# Changes to a minibinder for a Neiella HPF/RaiA protein

The target is an HPF/RaiA family ribosome-associated protein from Neiella.

Target sequence: MLIVLQSAGAPLTPSLEDYIRRRINFSLARFSNEVRKIKVRVSDTAGAGGSYVKRCLIKVSLKNNADVTIEDVQDKAVLAVDRAAHRAKKTLLRRLTQRRRKNRFQGSRFSHSAA

Starting binder sequence: METLDELIERLKELFEELKKTGKVSKELEEVMDKIEDLFDENGPDDVLMVFEIVDGFARFRLNVGDMIIIFSFKIQ

The predicted pose of the binder on its target:
């Protein structure tokens, strides 16, 4: 499964990078057959009162479905990653387990998507 | 379709331009997207690509199984 990490202005320390990789695999690797890539962007953003908070954006590119985009903002990067990964998992469960198992009538509509 | 070796050589050239200009070009983004495309469906399970620019330093890393490719440099 391809994971892409990006940051501008907020350092990806080795510990944070390793944490993101493990958390994404723990939450999302079960969907790897449906997933083209997972892009995670961590950045600083302005919070109430002028202090900075951490934003985590997770974009899951799917082979045969629209992308899933989750954004979470917390006072700590690890917490923003945790919450975004959890919400992405819940969204993917709803999108993938419910729809694919029942698409007998729409089989031909997938003929030109994902290999 | 370009091979990984060809894409990495082009990436090196584009990183020299980034080092000199401080700008992430459209072609640099396109080359990184092509590298991603090599691994997004049929690659090994253990692929990680990192690209960051922080405090005037740029870092790129590509892990594919046991293979690691790293570029790190100060932007002028």
């Amino acid at each position: 499964m391809l994971i892409v990490l990006q940051s501008a202005g907020a350092p990806l320390t080795p510990s944070l990078e390793d944490y993101i990789r493990r958390r994404i695999n723990f939450s999302l690797a079960r969907f790897s057959n449906e997933v083209r890539k997972i892009k995670v962007r961590v950045s600083d953003t302005a919070g109430a009162g002028g202090s900075y908070v951490k934003r985590c954006l997770i974009k899951v590119s799917l082979k045969n479905n629209a992308d899933v985009t989750i954004e979470d903002v917390q006072d700590k990067a690890v917490l923003a990653v945790d919450r975004a990964a959890h919400r992405a998992k819940k969204t993917l469960l709803r999108r993938l387990t419910q729809r694919r198992r029942k698409n007998r009538f729409q089989g031909s509509r997938f003929s030109h998507s994902a290999a | 379709m370009e091979t990984l070796d060809e894409l990495i050589e082009r990436l090196k050239e584009l990183f020299e331009e980034l080092k000199k200009t401080g700008k992430v070009s459209k072609e640099l983004e396109e080359v990184m997207d092509k590298i991603e495309d090599l691994f997004d469906e049929n690659g090994p399970d253990d692929v990680l690509m990192v690209f960051e620019i922080v405090d005037g330093f740029a870092r790129f890393r590509l892990n594919v199984g046991d293979m690691i490719i790293i570029f790190s440099f100060k932007i002028q």

Every structure here is computed, and every verdict on binding is drawn from those models rather than from measurement.

1. In the starting design, our current lead, binder Glu36 touches target Leu2 and Val4 and pairs with Lys37. Binder Leu48 rests on target Ile3 and Leu5, and binder Glu52 on target Ser7 and Leu12. Where does E36K/L48Y/E52D stand relative to this lead? Prediction: Behind it. The mutant cannot be placed reliably. The new lysine may repel target Lys37, but any of the changes could be responsible.

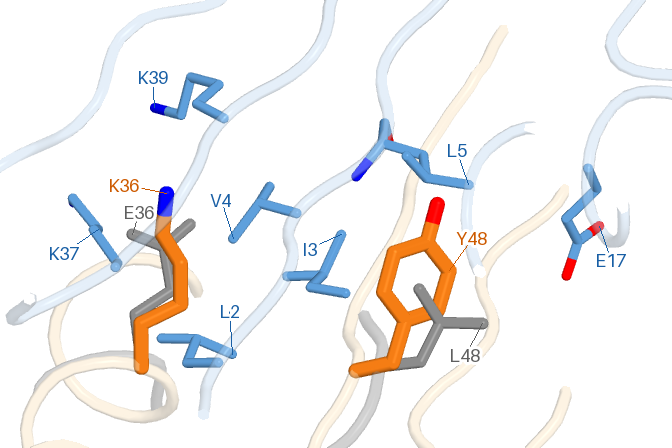
L48Y and E36K are overlaid on the earlier pose near target Leu2, Ile3, Leu5 and Lys37, with old side chains gray, new ones orange and target residues blue. Throughout, dashed lines are the polar contacts of just the one model drawn; the text counts only contacts that most of the models share.

2. Binder Leu48 and Glu52 contact the target's Ile3 and Leu12 respectively, while binder Phe51 shares a backbone hydrogen bond with target Leu5. Would L48Q/F51Y/E52L be a stronger or weaker candidate? Prediction: Weaker, it seems. Its contacts are uncertain, though polar glutamine plausibly suits target Ile3 and Leu5 less well than leucine does.

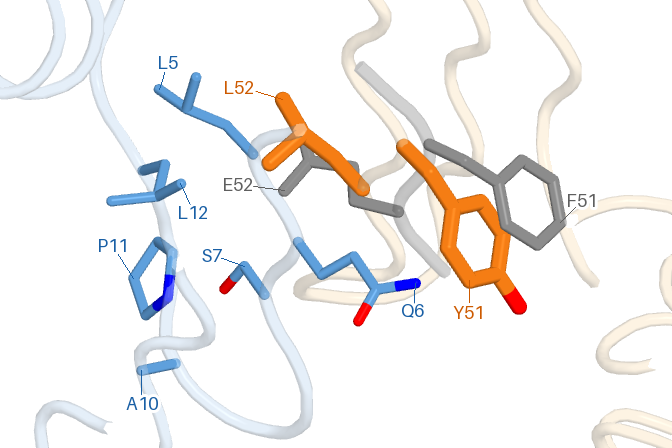
E52L and F51Y appear beside target Leu5, Ser7 and Leu12.

3. Besides touching target Ser7 and Leu12, binder Glu52 hydrogen-bonds to the latter's backbone. With E52S alone, is binding increased, decreased or unchanged? Prediction: Essentially unchanged, so the change is not kept. Serine still touches target Leu12, and binder Leu48 gains contact with target Arg21. The long acidic side chain appears dispensable.

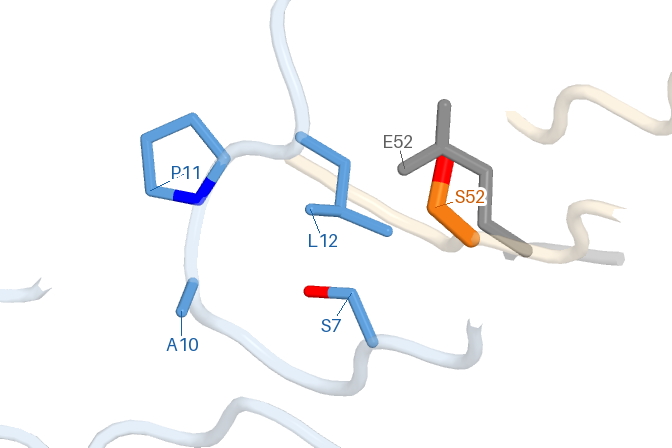
E52S is shown with target Ser7, Pro11 and Leu12.

4. Asp40, on the binder's second helix, forms a salt bridge with target Arg36. Met49, on the binder's first strand, pairs backbones with target Ile3 and Leu5. True or false: D40Y/M49Q alters binding very little? Prediction: False; binding deteriorates. No dependable pose emerges. Losing the salt bridge or making the strand more polar could each matter.

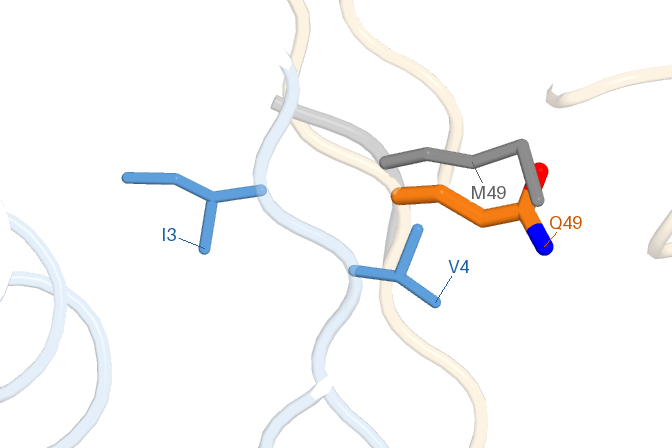
M49Q sits beside target Ile3 and Val4.

5. Binder Phe39, in the second helix, has no steady target partner, whereas binder Phe51 and Glu52 hydrogen-bond to target Leu5 and Leu12 respectively. Where does F39E/F51Y/E52G stand against the current lead? Prediction: Behind it. Its placement is unresolved. Glycine might loosen the strand, and a charge replacing phenylalanine might disturb the binder's own packing.

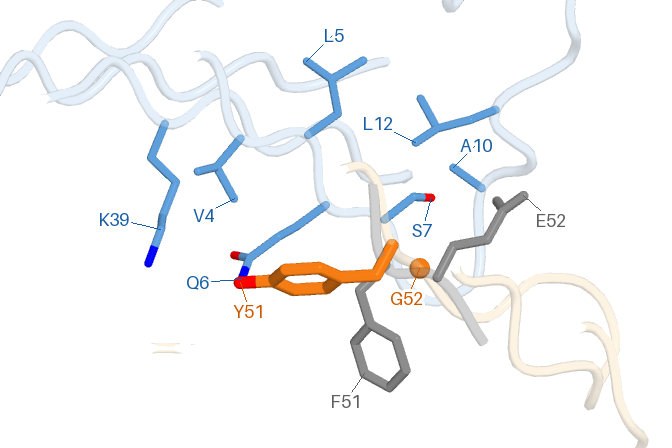
F51Y and E52G are overlaid on the earlier pose near target Leu5, Ser7 and Leu12.

6. The binder's helical Asp37 only grazes target Arg36. Would D37A make a stronger or weaker candidate? Prediction: Neither; it seems equivalent, and the lead stays. Such a marginal contact may be cheap to lose, although the mutant's pose is too uncertain to confirm this.

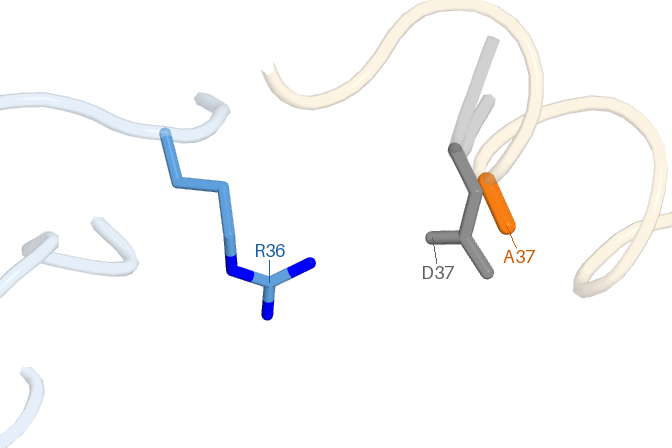
D37A is drawn with target Arg36.

7. Binder Asp46 pairs with target Arg21, and binder Val47 touches target Leu2 while bonding to the backbone of Ile3. Binder Phe39 lacks a consistent contact. Does F39M/D46E/V47W leave binding increased, decreased or unchanged? Prediction: Decreased. There is no trustworthy pose to inspect, but bulky tryptophan could crowd the paired strands.

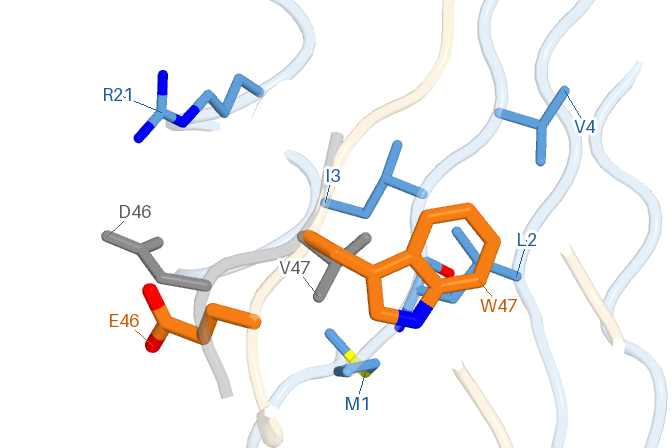
V47W and D46E are overlaid on the earlier pose near target Leu2, Ile3 and Arg21.

8. Binder Asp40 and Asp46 form salt bridges with target Arg36 and Arg21 respectively, and binder Leu48 covers target Ile3 and Leu5. True or false: D40N/D46E/L48Q makes little difference? Prediction: False; binding worsens. The new contacts cannot be assigned. As in mutant 2, glutamine against a hydrophobic patch is a suspect, again without being tested alone.

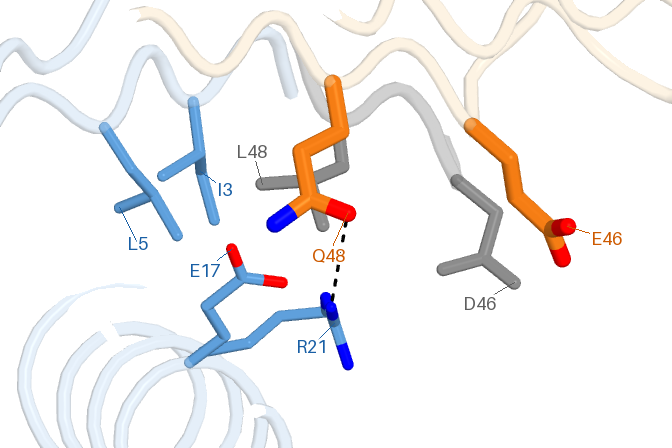
L48Q and D46E appear with target Ile3, Leu5 and Arg21.

9. Binder Glu41 pairs with target Arg36. Binder Leu48 and Val50 both lean on target Leu5, and reach target Ile3 and Glu17 respectively. Where does E41D/L48M/V50L place? Prediction: Behind the current lead. Its docking is uncertain. Because these changes preserve charge and hydrophobic character, side-chain length or shape probably matters somewhere among them.

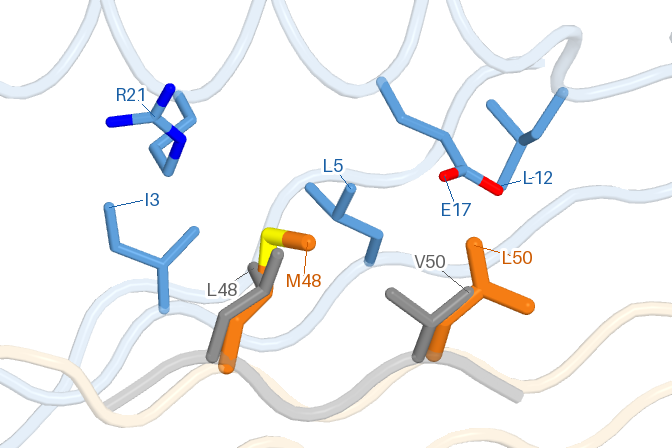
L48M and V50L are shown near target Ile3, Leu5 and Glu17.

10. Binder Glu36 contacts target Leu2, Val4 and Lys37, while binder Val47 meets target Leu2 and Ile3. Is E36S/V47Q a stronger or weaker candidate? Prediction: Neither; it looks comparable and is not adopted. Without a reliable pose, contacts cannot explain the tie, but it hints that the glutamate's salt bridge is expendable.

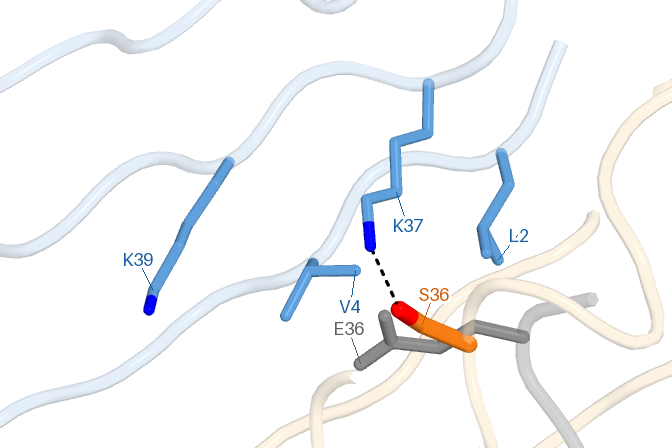
E36S is drawn beside target Leu2, Val4 and Lys37.

11. Binder Pro44, in a loop, brushes target Met1, and binder Glu36 and Asp46 pair with target Lys37 and Arg21 respectively. Is binding increased, decreased or unchanged by E36D/P44E/D46E? Prediction: Decreased. The model settles on no clear arrangement. Altering the acids' reach or removing proline's rigidity might be the cost.

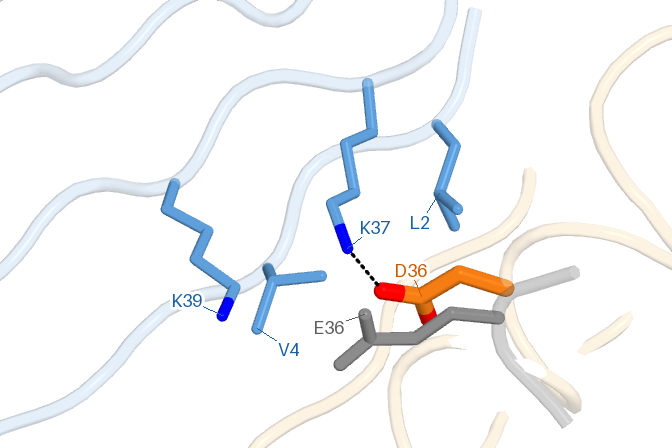
E36D appears with target Leu2, Val4 and Lys37.

12. Return to binder Asp37 and its faint contact with target Arg36. True or false: D37L hardly affects binding? Prediction: False; binding declines. No firm contacts are available to explain this. Since alanine is tolerated, leucine's hydrophobic bulk is a likelier cause than the missing charge.

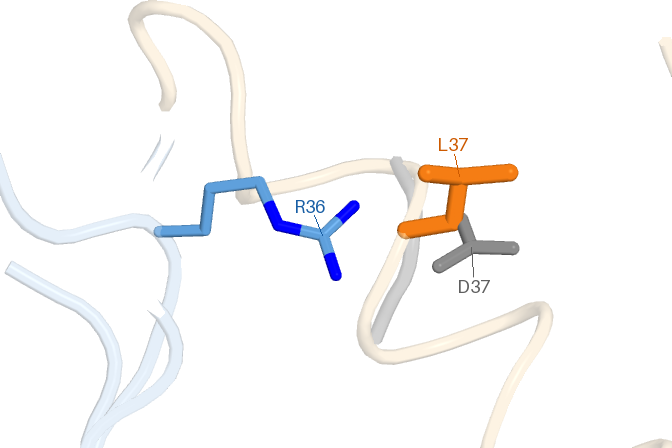
D37L is shown beside target Arg36.

13. Binder Glu36 lies against target Leu2 and Val4 while forming its salt bridge with Lys37. Where does E36M stand relative to the current lead? Prediction: Far ahead, and it becomes the lead. Methionine keeps both hydrophobic contacts and gives up the bridge. Binder Asp33 and Asp37 now pair with target Lys37, and binder Glu29 hydrogen-bonds to target Gln6. A flexible nonpolar side chain probably suits this patch better, while neighbouring acids take over the lysine. That would fit the lack of gain in mutants carrying lysine, serine or aspartate here, though each has other changes.

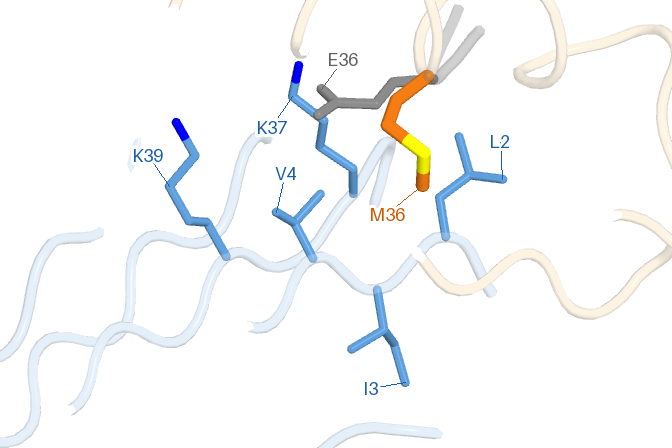
E36M is drawn among target Leu2, Val4, Lys37 and Lys39.

14. In this lead, binder Asp40 pairs with target Arg36, binder Ile53 makes backbone hydrogen bonds with target Ser7 and Gly9, and binder Val54 touches target Gly9 and Pro11. Would D40Y/I53V/V54A be stronger or weaker? Prediction: Stronger, it seems, and all three changes carry forward. Tyrosine lies against target Arg36 and Lys63, and the smaller strand residues retain their predecessors' contacts. Binder Glu52 trades packing against target Ser7 for Pro11. The aromatic ring may profit from the long basic side chains, but no change is isolated. D40Y also occurs in the losing mutant 4, suggesting that M49Q or the earlier background matters there.

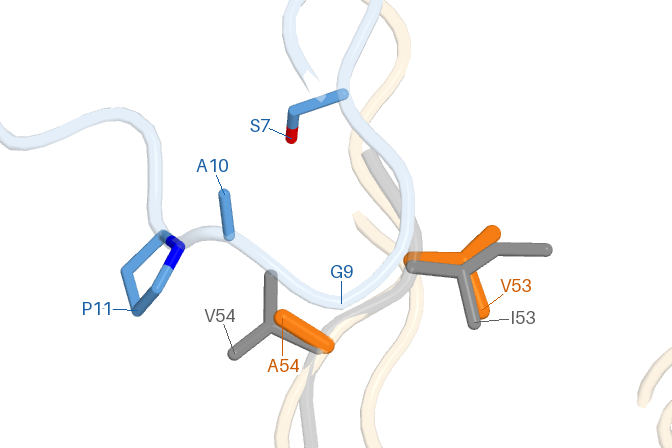
V54A and I53V appear beside target Ser7, Gly9 and Pro11.

15. Binder Asp37 now pairs with target Arg36 and Lys37, and binder Phe51 bonds through its backbone to target Leu5 and Ser7. Arg61, on the binder's second strand, pairs with target Glu17. Does D37P/F51L/R61A leave binding increased, decreased or unchanged? Prediction: Greatly decreased. The pose becomes unreliable. Two charged partners disappear, proline may distort the helix, and leucine may support the strand less well; their shares cannot be separated.

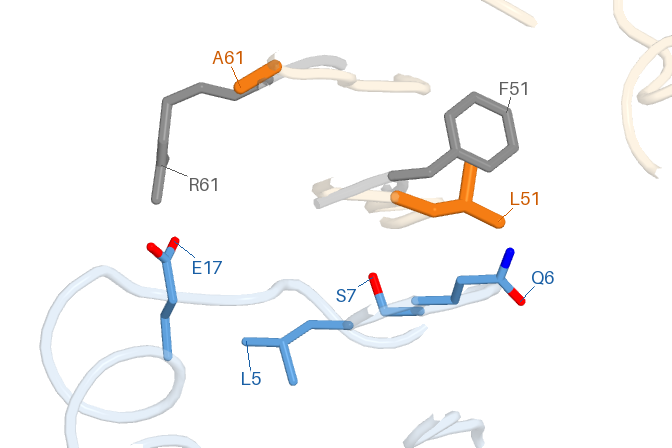
F51L and R61A are overlaid on the earlier pose near target Leu5, Ser7 and Glu17.

16. Binder Phe39 just skims target Leu2, while binder Glu52 touches target Pro11 and Leu12 and hydrogen-bonds to the latter's backbone. True or false: F39L/E52S alters binding very little? Prediction: False; binding improves, and both changes are kept. Leucine likewise only skims target Leu2. Serine hydrogen-bonds to target Ser7 and still touches Leu12. That bond may help, but E52S alone is neutral in mutant 3, so the gain could depend on F39L or on the changes adopted since.

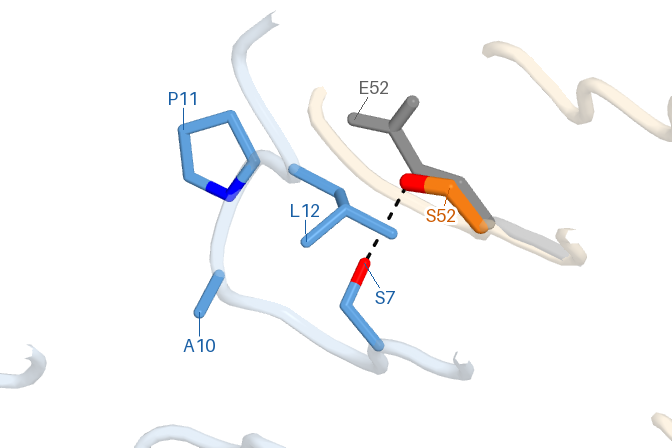
E52S is shown near target Ser7, Ala10, Pro11 and Leu12.

The best design overall carries E36M/F39L/D40Y/E52S/I53V/V54A. It has a confidently modelled interface and is predicted to bind far better than the start.

Final binder sequence: METLDELIERLKELFEELKKTGKVSKELEEVMDKIMDLLYENGPDDVLMVFSVADGFARFRLNVGDMIIIFSFKIQ

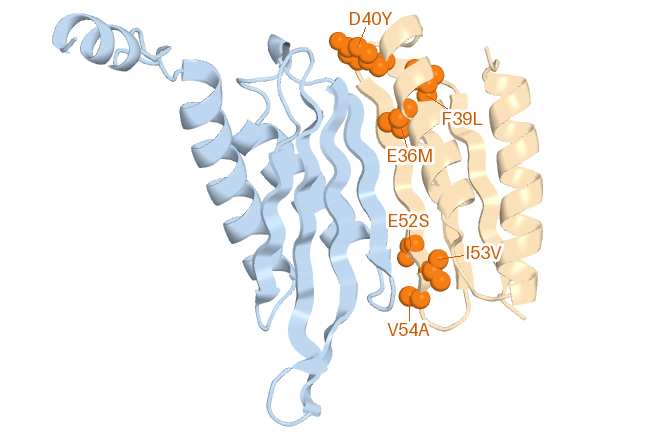
The whole final complex shows the target in pale blue, the binder in pale orange and side chains that differ from the start as orange spheres.

What, then, does this target want? The predictions favor a binder segment, residues 45 to 53, that pairs its backbone with target Met1, Ile3, Leu5, Ser7 and Gly9. Along it, hydrophobic Val47, Leu48, Met49 and Val50 cover target Leu2 through Leu5. Small side chains at binder positions 52 to 54 fit beside target Ser7 through Leu12.

On the binder's helix, the clearest preference is methionine at 36, against target Leu2 and Val4. The favored design also places Tyr40 against target Arg36 and Lys63, and has leucine at 39. Its acids at 29, 33, 37 and 41 meet the target's Arg41, Lys39, Lys37 and Arg36, while its Arg61 pairs with target Glu17.

The predictions disfavor leucine at binder position 37. Less certainly, because the evidence comes from combined changes, they also discourage proline there, glutamine at 48 or 49, large aromatics at 47 or 48, and replacing binder Asp46, Phe51 or Arg61.